The target is a BPM/SPOP BACK domain-containing protein from the grass family, Poaceae, and the sequence shown may be a single domain of it. Its site is a mostly helical surface where hydrophobic side chains lie among charged ones, with a loop alongside.

Target sequence: MYTDALPEGDALGDSPTETFQDLLAVADRYALDRLKLICTSKLWGNMSVDTFASTLSCAETYNCPELKKKCVAFFAEEKNFKKIVLTGGYIQLMQKFPSILAELREKVGA

The starting design is an 85-residue minibinder that meets the site with its second and third helices.

Starting sequence: SSLLRDLESRLDVLERAIKRRGNSDSEFIRIIRILRRLIIILKAIIEEIDDDDGDDDSDEIIEEIEDMAEVAIELVDKAIPEALQ

Computed backbone of the complex, before any changes:
Amino acid sequence: MYTDALPEGDALGDSPTETFQDLLAVADRYALDRLKLICTSKLWGNMSVDTFASTLSCAETYNCPELKKKCVAFFAEEKNFKKIVLTGGYIQLMQKFPSILAELREKVGA
Amino acid sequence: SSLLRDLESRLDVLERAIKRRGNSDSEFIRIIRILRRLIIILKAIIEEIDDDDGDDDSDEIIEEIEDMAEVAIELVDKAIPEALQ
Repeated sequence: MYTDALPEGDALGDSPTETFQDLLAVADRYALDRLKLICTSKLWGNMSVDTFASTLSCAETYNCPELKKKCVAFFAEEKNFKKIVLTGGYIQLMQKFPSILAELREKVGA
Repeated sequence: SSLLRDLESRLDVLERAIKRRGNSDSEFIRIIRILRRLIIILKAIIEEIDDDDGDDDSDEIIEEIEDMAEVAIELVDKAIPEALQ
């Protein structure tokens, strides 16, 4: 078993992505900028179609502009965009942050 | 690593401080839970590095783990005085 993949988040109840999202919220509350950067780096490293919506929501909520920029670029790839728009998380993201839709449409070049 | 053991020890201190006060803010309980789960993640990564790799990437990954442990210690150090107020 190799180092970049964790064996089973579900065996402990939560995934590594959820752990770093929760930790990012705490880091923002305590103004620990270095911890915020580590968390956003880990969230980007674990980016997938299934984690996109919750991670972009965190980037907006906790003011992480570099992570947001990377999420938008991830969305702009056609292979990702086609799958992401079918997720329930995407619908919830658009309800919570409707202004993001304009940013995502601009990056895709509509 | 020694930083992970230090982090665990500081979490034990925070947890005992919360219990001694008799009334704990749910935020501090949540911080402890999050950081104990982080420790599980970091130990799993270290365990995989130690198995069979005579590799170049191990030093960078270990350094990253130690950076995470160090900043987590900073978080606990900020939380302890707040939990004692």

Nothing here is measured: both the structures and the outcomes are computed predictions. Each variant makes substitutions in the running best, which at first is the starting design.

Would dropping K78Y/E82T from the panel mean missing a better binder? No, predicted binding declines. On helix 3, K78 lies against target Y30 and L32, while E82 hydrogen-bonds to that same tyrosine. The new Y78 keeps only the tyrosine contact, and the short T82 has no steady partner. Either loss could be responsible, and a new salt bridge from binder R30 to target D22 does not compensate.

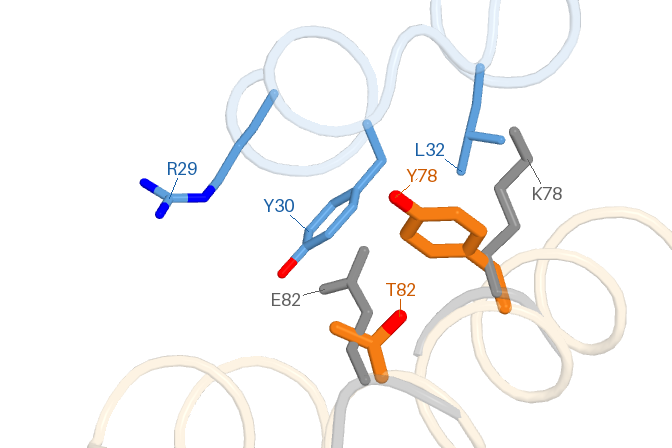
K78Y/E82T near target R29, Y30 and L32, with old side chains gray, new ones orange and target residues blue. Dashes in these pictures mark polar contacts in a single prediction; only those that persist from model to model count as bonds in the text.

Might the E64K/E74W variant be expected to bind more poorly? Yes, much poorer binding is expected. E64 on helix 3 forms a salt bridge with target K42, and lysine replaces that attraction with a like charge. W74 does settle against target L32, but binder V71, L75 and K78 each lose a contact. The charge reversal is a plausible cause, though the bulky tryptophan may contribute.

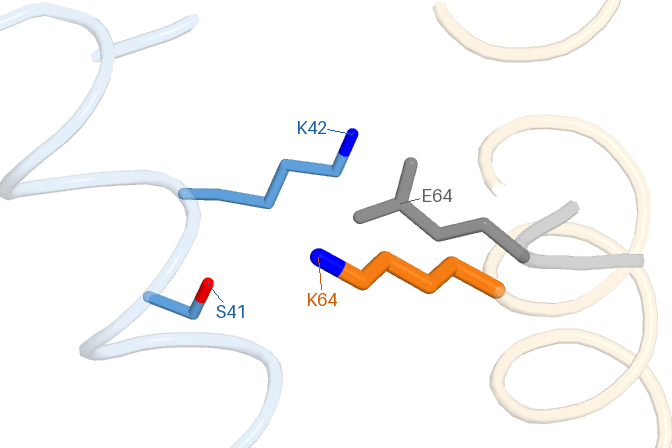
E64K beside target S41 and K42.

Would swapping the running best for I45P/L75Y improve our hit? No, it is a large predicted setback. L75 on helix 3 nestles among target V26, Y30 and L32. Tyrosine loses the valine, and nearby binder K78 loses its contacts too. Position 45 has no steady target partner either way, but proline lacks a backbone amide hydrogen and may distort helix 2.

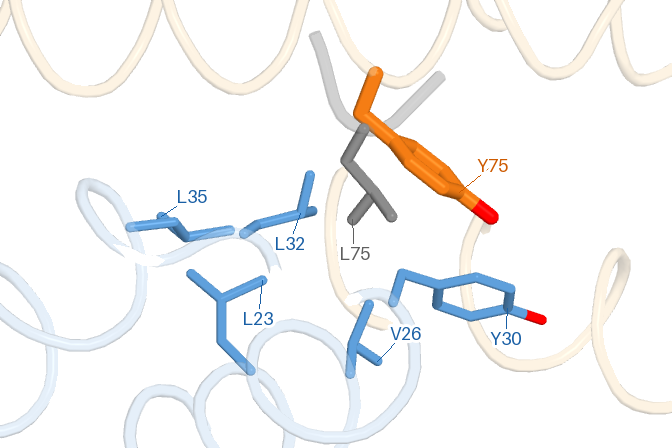
L75Y among target L23, V26, Y30, L32 and L35.

Should I34L/E48L be avoided? Yes, modelled binding drops sharply. On helix 2, L34 keeps the isoleucine's contacts with target D22 and L23 and adds target T19, while L48 only grazes target Y2. The contacts do not explain the drop, a reminder that touching more of the target need not mean fitting it better.

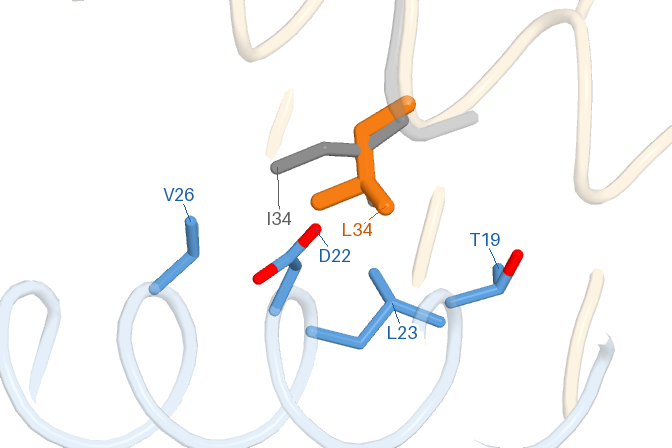
I34L with target T19, D22, L23 and V26.

How does predicted affinity change with K78A/E82N? It falls. Alanine removes the long lysine stem that rests on target Y30 and L32, and N82 fails to keep the hydrogen bond to that tyrosine. Binder E70 also loses its salt bridge to target R34. This end of helix 3 seems to matter, although the two substitutions cannot be separated.

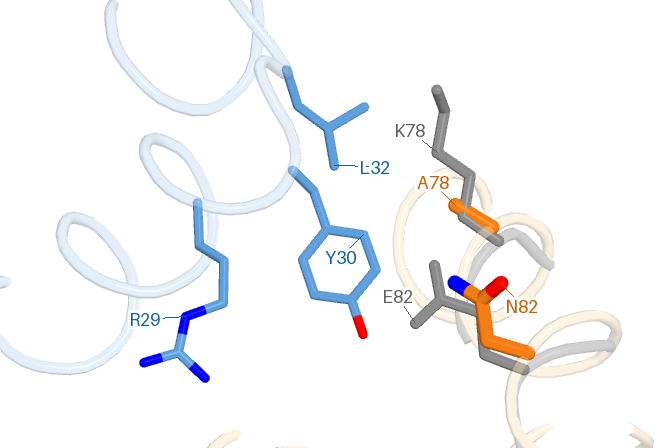
K78A/E82N near target R29, Y30 and L32.

How does R37T/D67E compare with the running best? It is predicted to underperform. R37 on helix 2 forms a salt bridge with D14 in the target's loop, whereas neutral threonine can only touch it. On helix 3, E67 preserves the salt bridge to target R34 and adds contact with target I38. The lost charge pair at position 37 is therefore the likelier cause.

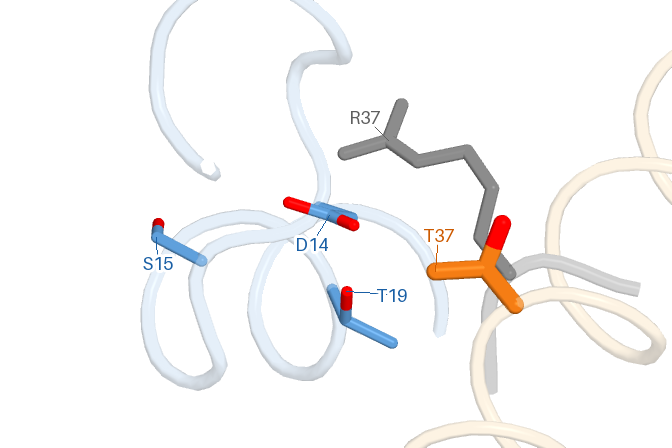
R37T beside target D14, S15 and T19.

Would we overlook a better binder by leaving out I31Q/I41F? No, computed binding declines steeply. These helix 2 isoleucines cover separate patches: I31 meets target V26 and Y30, and I41 meets target P16 and T19. The variant cannot be placed reliably on the target, so its contacts are unknown. A polar amide may suit the first patch poorly, or an aromatic ring may crowd the second.

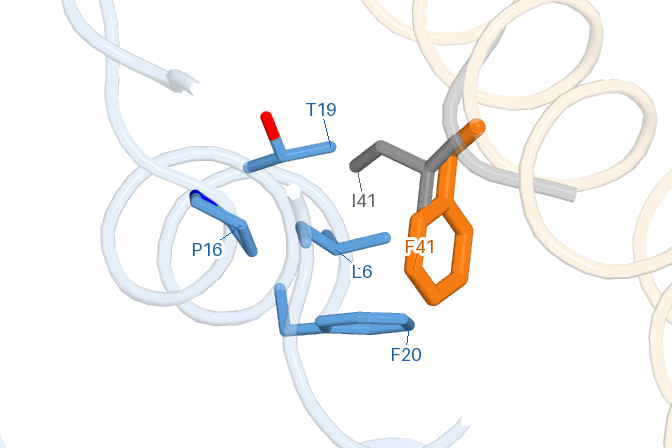
I41F, with the variant laid onto the earlier design's pose, near target L6, P16, T19 and F20.

Should we expect weaker binding from E27A/E82M? Yes, weaker binding is predicted. E27 on helix 2 forms a salt bridge with target R29, which alanine hardly reaches. M82 still leans on target Y30 but gives up the hydrogen bond, and binder K78 slips off that ring. Two polar interactions vanish together, so neither can take the blame alone.

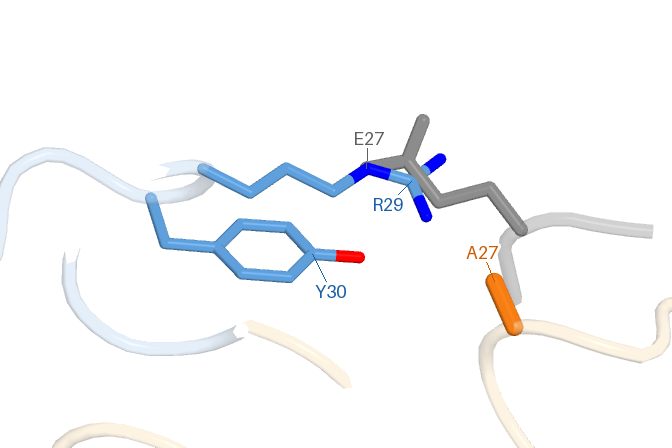
E27A beside target R29 and Y30.

Would replacing the running best with I31R/R37K be an improvement? No, the prediction is a major setback. No dependable bound arrangement emerges, leaving only the old contacts as a guide. Lysine keeps the charge that R37 offers target D14, while R31 brings a charge where isoleucine covered target V26 and Y30. Together with the I31Q result, this suggests that position 31 needs a hydrophobic side chain, though neither variant isolates it.

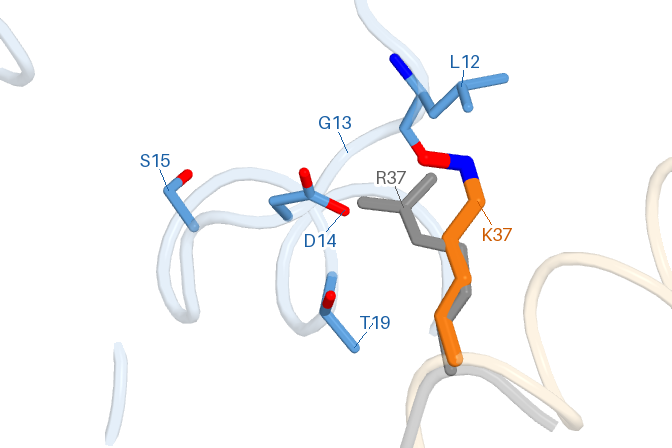
R37K near target L12, G13, D14, S15 and T19.

Is E27L/P81A a pair to avoid? No, it boosts predicted binding and becomes the running best. L27 gives up the salt bridge to target R29 but still rests against that residue, which alanine scarcely managed. Leucine may suit the nonpolar stem of the arginine. Position 81 has no steady target contact before or after, so any benefit from removing proline probably comes through a more regular helix 3.

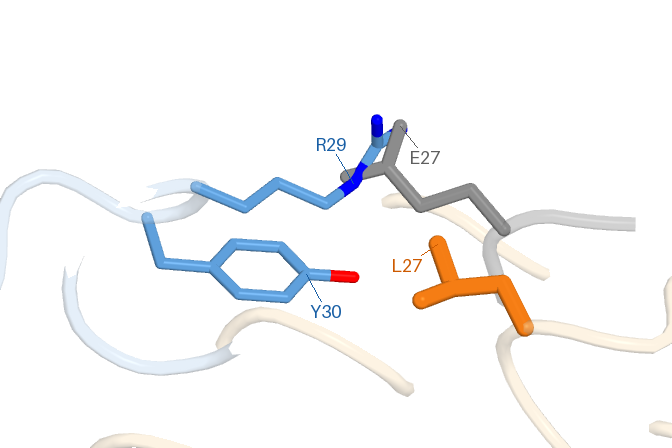
E27L beside target R29 and Y30.

What happens to predicted affinity with M68I/A79Y? It falls a long way. The flexible M68 on helix 3 spans target F20, I38 and K42, while the shorter, branched isoleucine reaches only target I38. Y79 gains a hydrogen bond to target Y30, but the binder shifts, and its I31 and K78 lose that ring. The added tyrosine may be displacing useful neighbors.

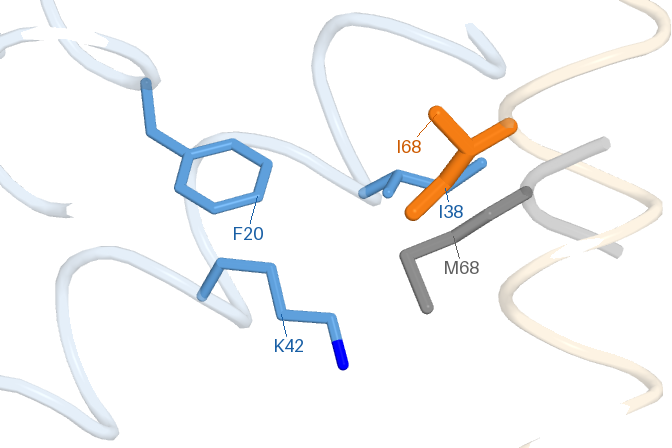
M68I with target F20, I38 and K42.

How does S26P/R30H fare against the running best? It is predicted to match it, and is not carried forward. Neither original helix 2 residue holds a steady contact with the target. P26 makes none either, while H30 comes to rest against target D22 without evident benefit. Proline may be tolerated because it sits near the start of the helix.

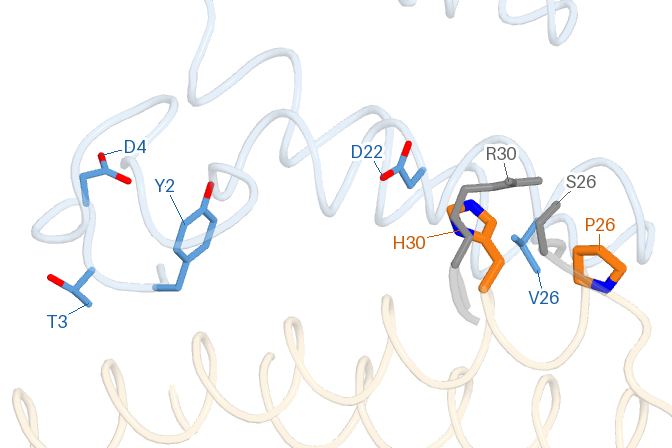
S26P/R30H with target Y2, T3, D4, D22 and V26.

Would discarding I34M/E64Q cost us a better binder? No, predicted binding is far weaker. M34 retains target D22 and L23 and adds target V26, but binder I31 loses target Y30. Neutral Q64 cannot keep the salt bridge to target K42. Both positions now appear in two large setbacks, which suggests, without separating them, a preference for isoleucine's shape at 34 and an acid at 64.

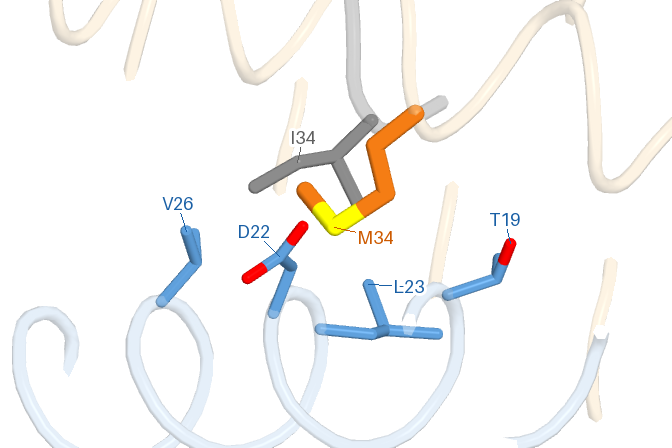
I34M with target T19, D22, L23 and V26.

Might D67E/V71L bind the target more poorly? No, it is expected to bind better, and it becomes the running best. On helix 3, the longer E67 keeps the salt bridge to target R34 and now lies against both that arginine and target I38. L71 touches target R34 and L35 as valine did, perhaps filling the space more fully. Binder L38 gains target L23, while binder M68 loses target F20. D67E also appeared in a losing pair, so it does not guarantee a gain.

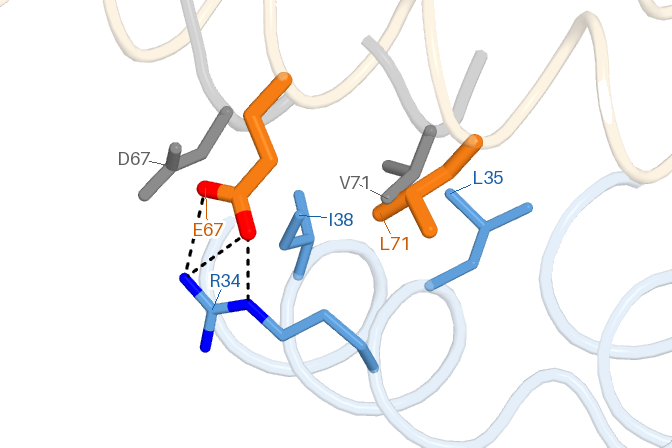
D67E/V71L against target R34, L35 and I38.

Would switching to F28V/E48R improve the design? No, it is predicted to be a lateral change, so the running best stays. F28 only brushes target Y30, and neither new helix 2 residue has a steady partner. Binder R37 gains a hydrogen bond to target T19, with no clear net effect. These peripheral positions appear tolerant of this pair.

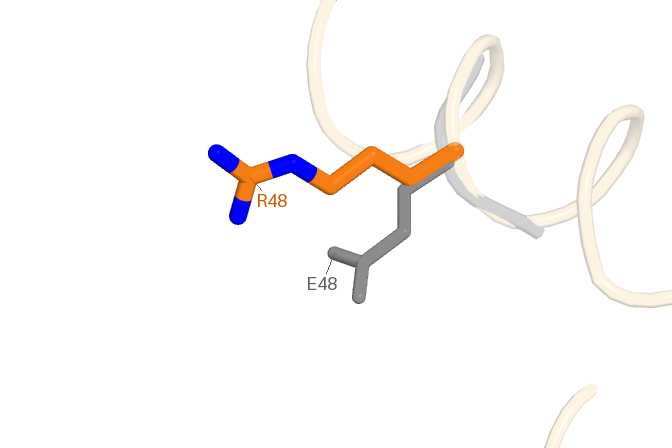
E48R, with the old binder laid onto the new pose and no target residue close enough to draw.

Should we steer clear of R33Q/E82W? Yes, computed binding drops. R33 on helix 2 has only a glancing contact with target L12 to lose. E82, however, now forms a salt bridge with target R29 as well as its hydrogen bond to target Y30, and tryptophan keeps neither. Binder E74 and K78 also lose contacts, making position 82 the likelier source of the decline.

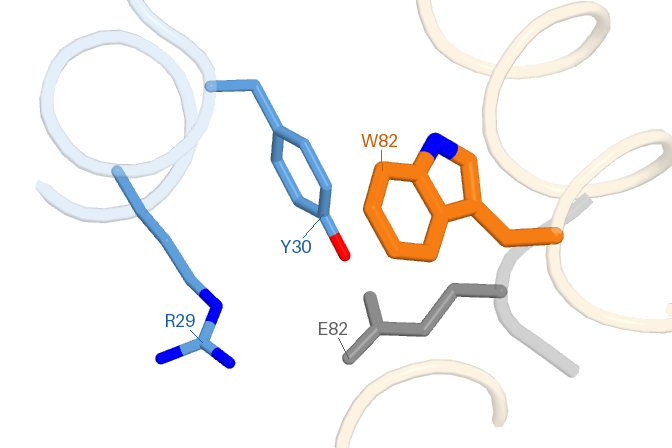
E82W beside target R29 and Y30.

What does L35A/L75V do to predicted affinity? It lowers it greatly. Binder L35 on helix 2 only skims target L23, and V75 keeps the same partners as leucine, target V26, Y30 and L32. The contacts thus offer little explanation. Shrinking both side chains may loosen the packing at the interface or between the binder's helices.

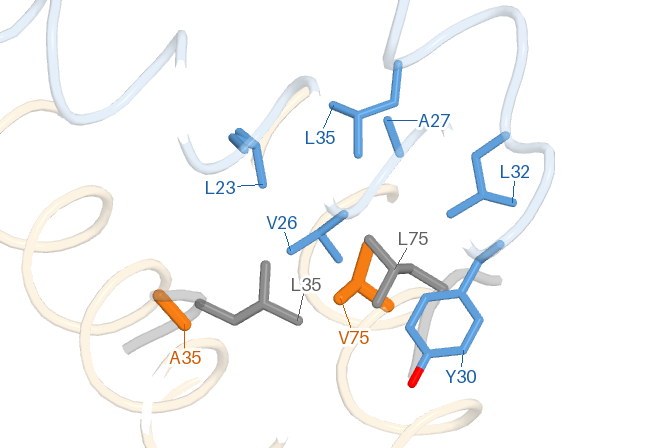
L35A/L75V among target L23, V26, A27, Y30, L32 and L35.

How does E67A/E82D measure up to the running best? It is predicted to perform about equally, and is not adopted. A67 loses the salt bridge to target R34, while binder M68 regains target F20. D82 loses the salt bridge to target R29 but keeps the hydrogen bond to target Y30. Both bridges therefore seem dispensable here, whereas every variant that replaced E82 and lost that hydrogen bond fared worse.

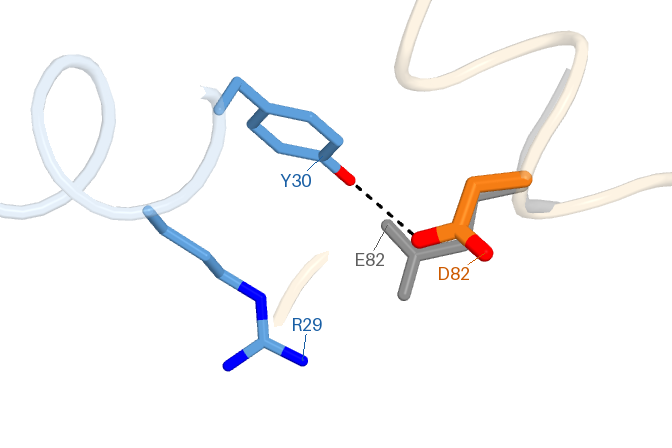
E82D beside target R29 and Y30.

The best design overall carries E27L/D67E/V71L/P81A. It is predicted to bind better than the start, and its interface is modelled with confidence.

Final sequence: SSLLRDLESRLDVLERAIKRRGNSDSLFIRIIRILRRLIIILKAIIEEIDDDDGDDDSDEIIEEIEEMAELAIELVDKAIAEALQ

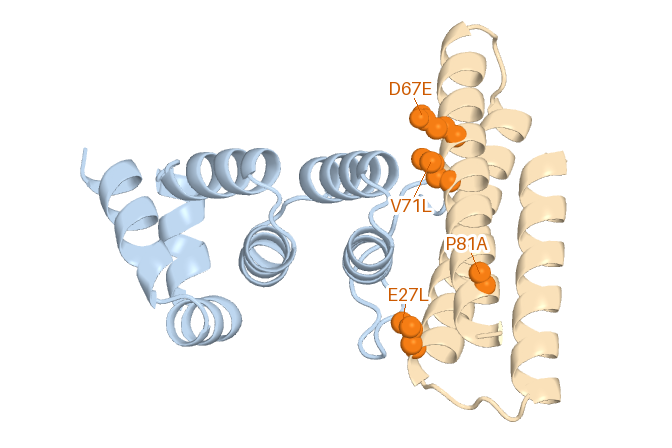
The final complex, with the target pale blue, the binder pale orange and the side chains that differ from the start as orange spheres.

The predictions favor a closely fitted aliphatic face across two helices, although paired substitutions make each position's role an inference. On helix 2, this means I31 against target V26 and Y30, I34 and L38 around target L23, and I41 against target P16 and T19. On helix 3, it means M68 against target I38, L71 against target R34 and L35, and L75 and the stem of K78 against target Y30 and L32. Leucine at 27, beside target R29, is favored together with alanine in place of proline at 81.

Around that face, the predictions favor arginine at 37 for target D14, an acid at 64 for target K42, and an acid at 82 that can hydrogen-bond to target Y30. Position 67 appears more forgiving. They argue against polar side chains at 31, reshaping residues 34, 68 or 75, and proline at 45 in helix 2.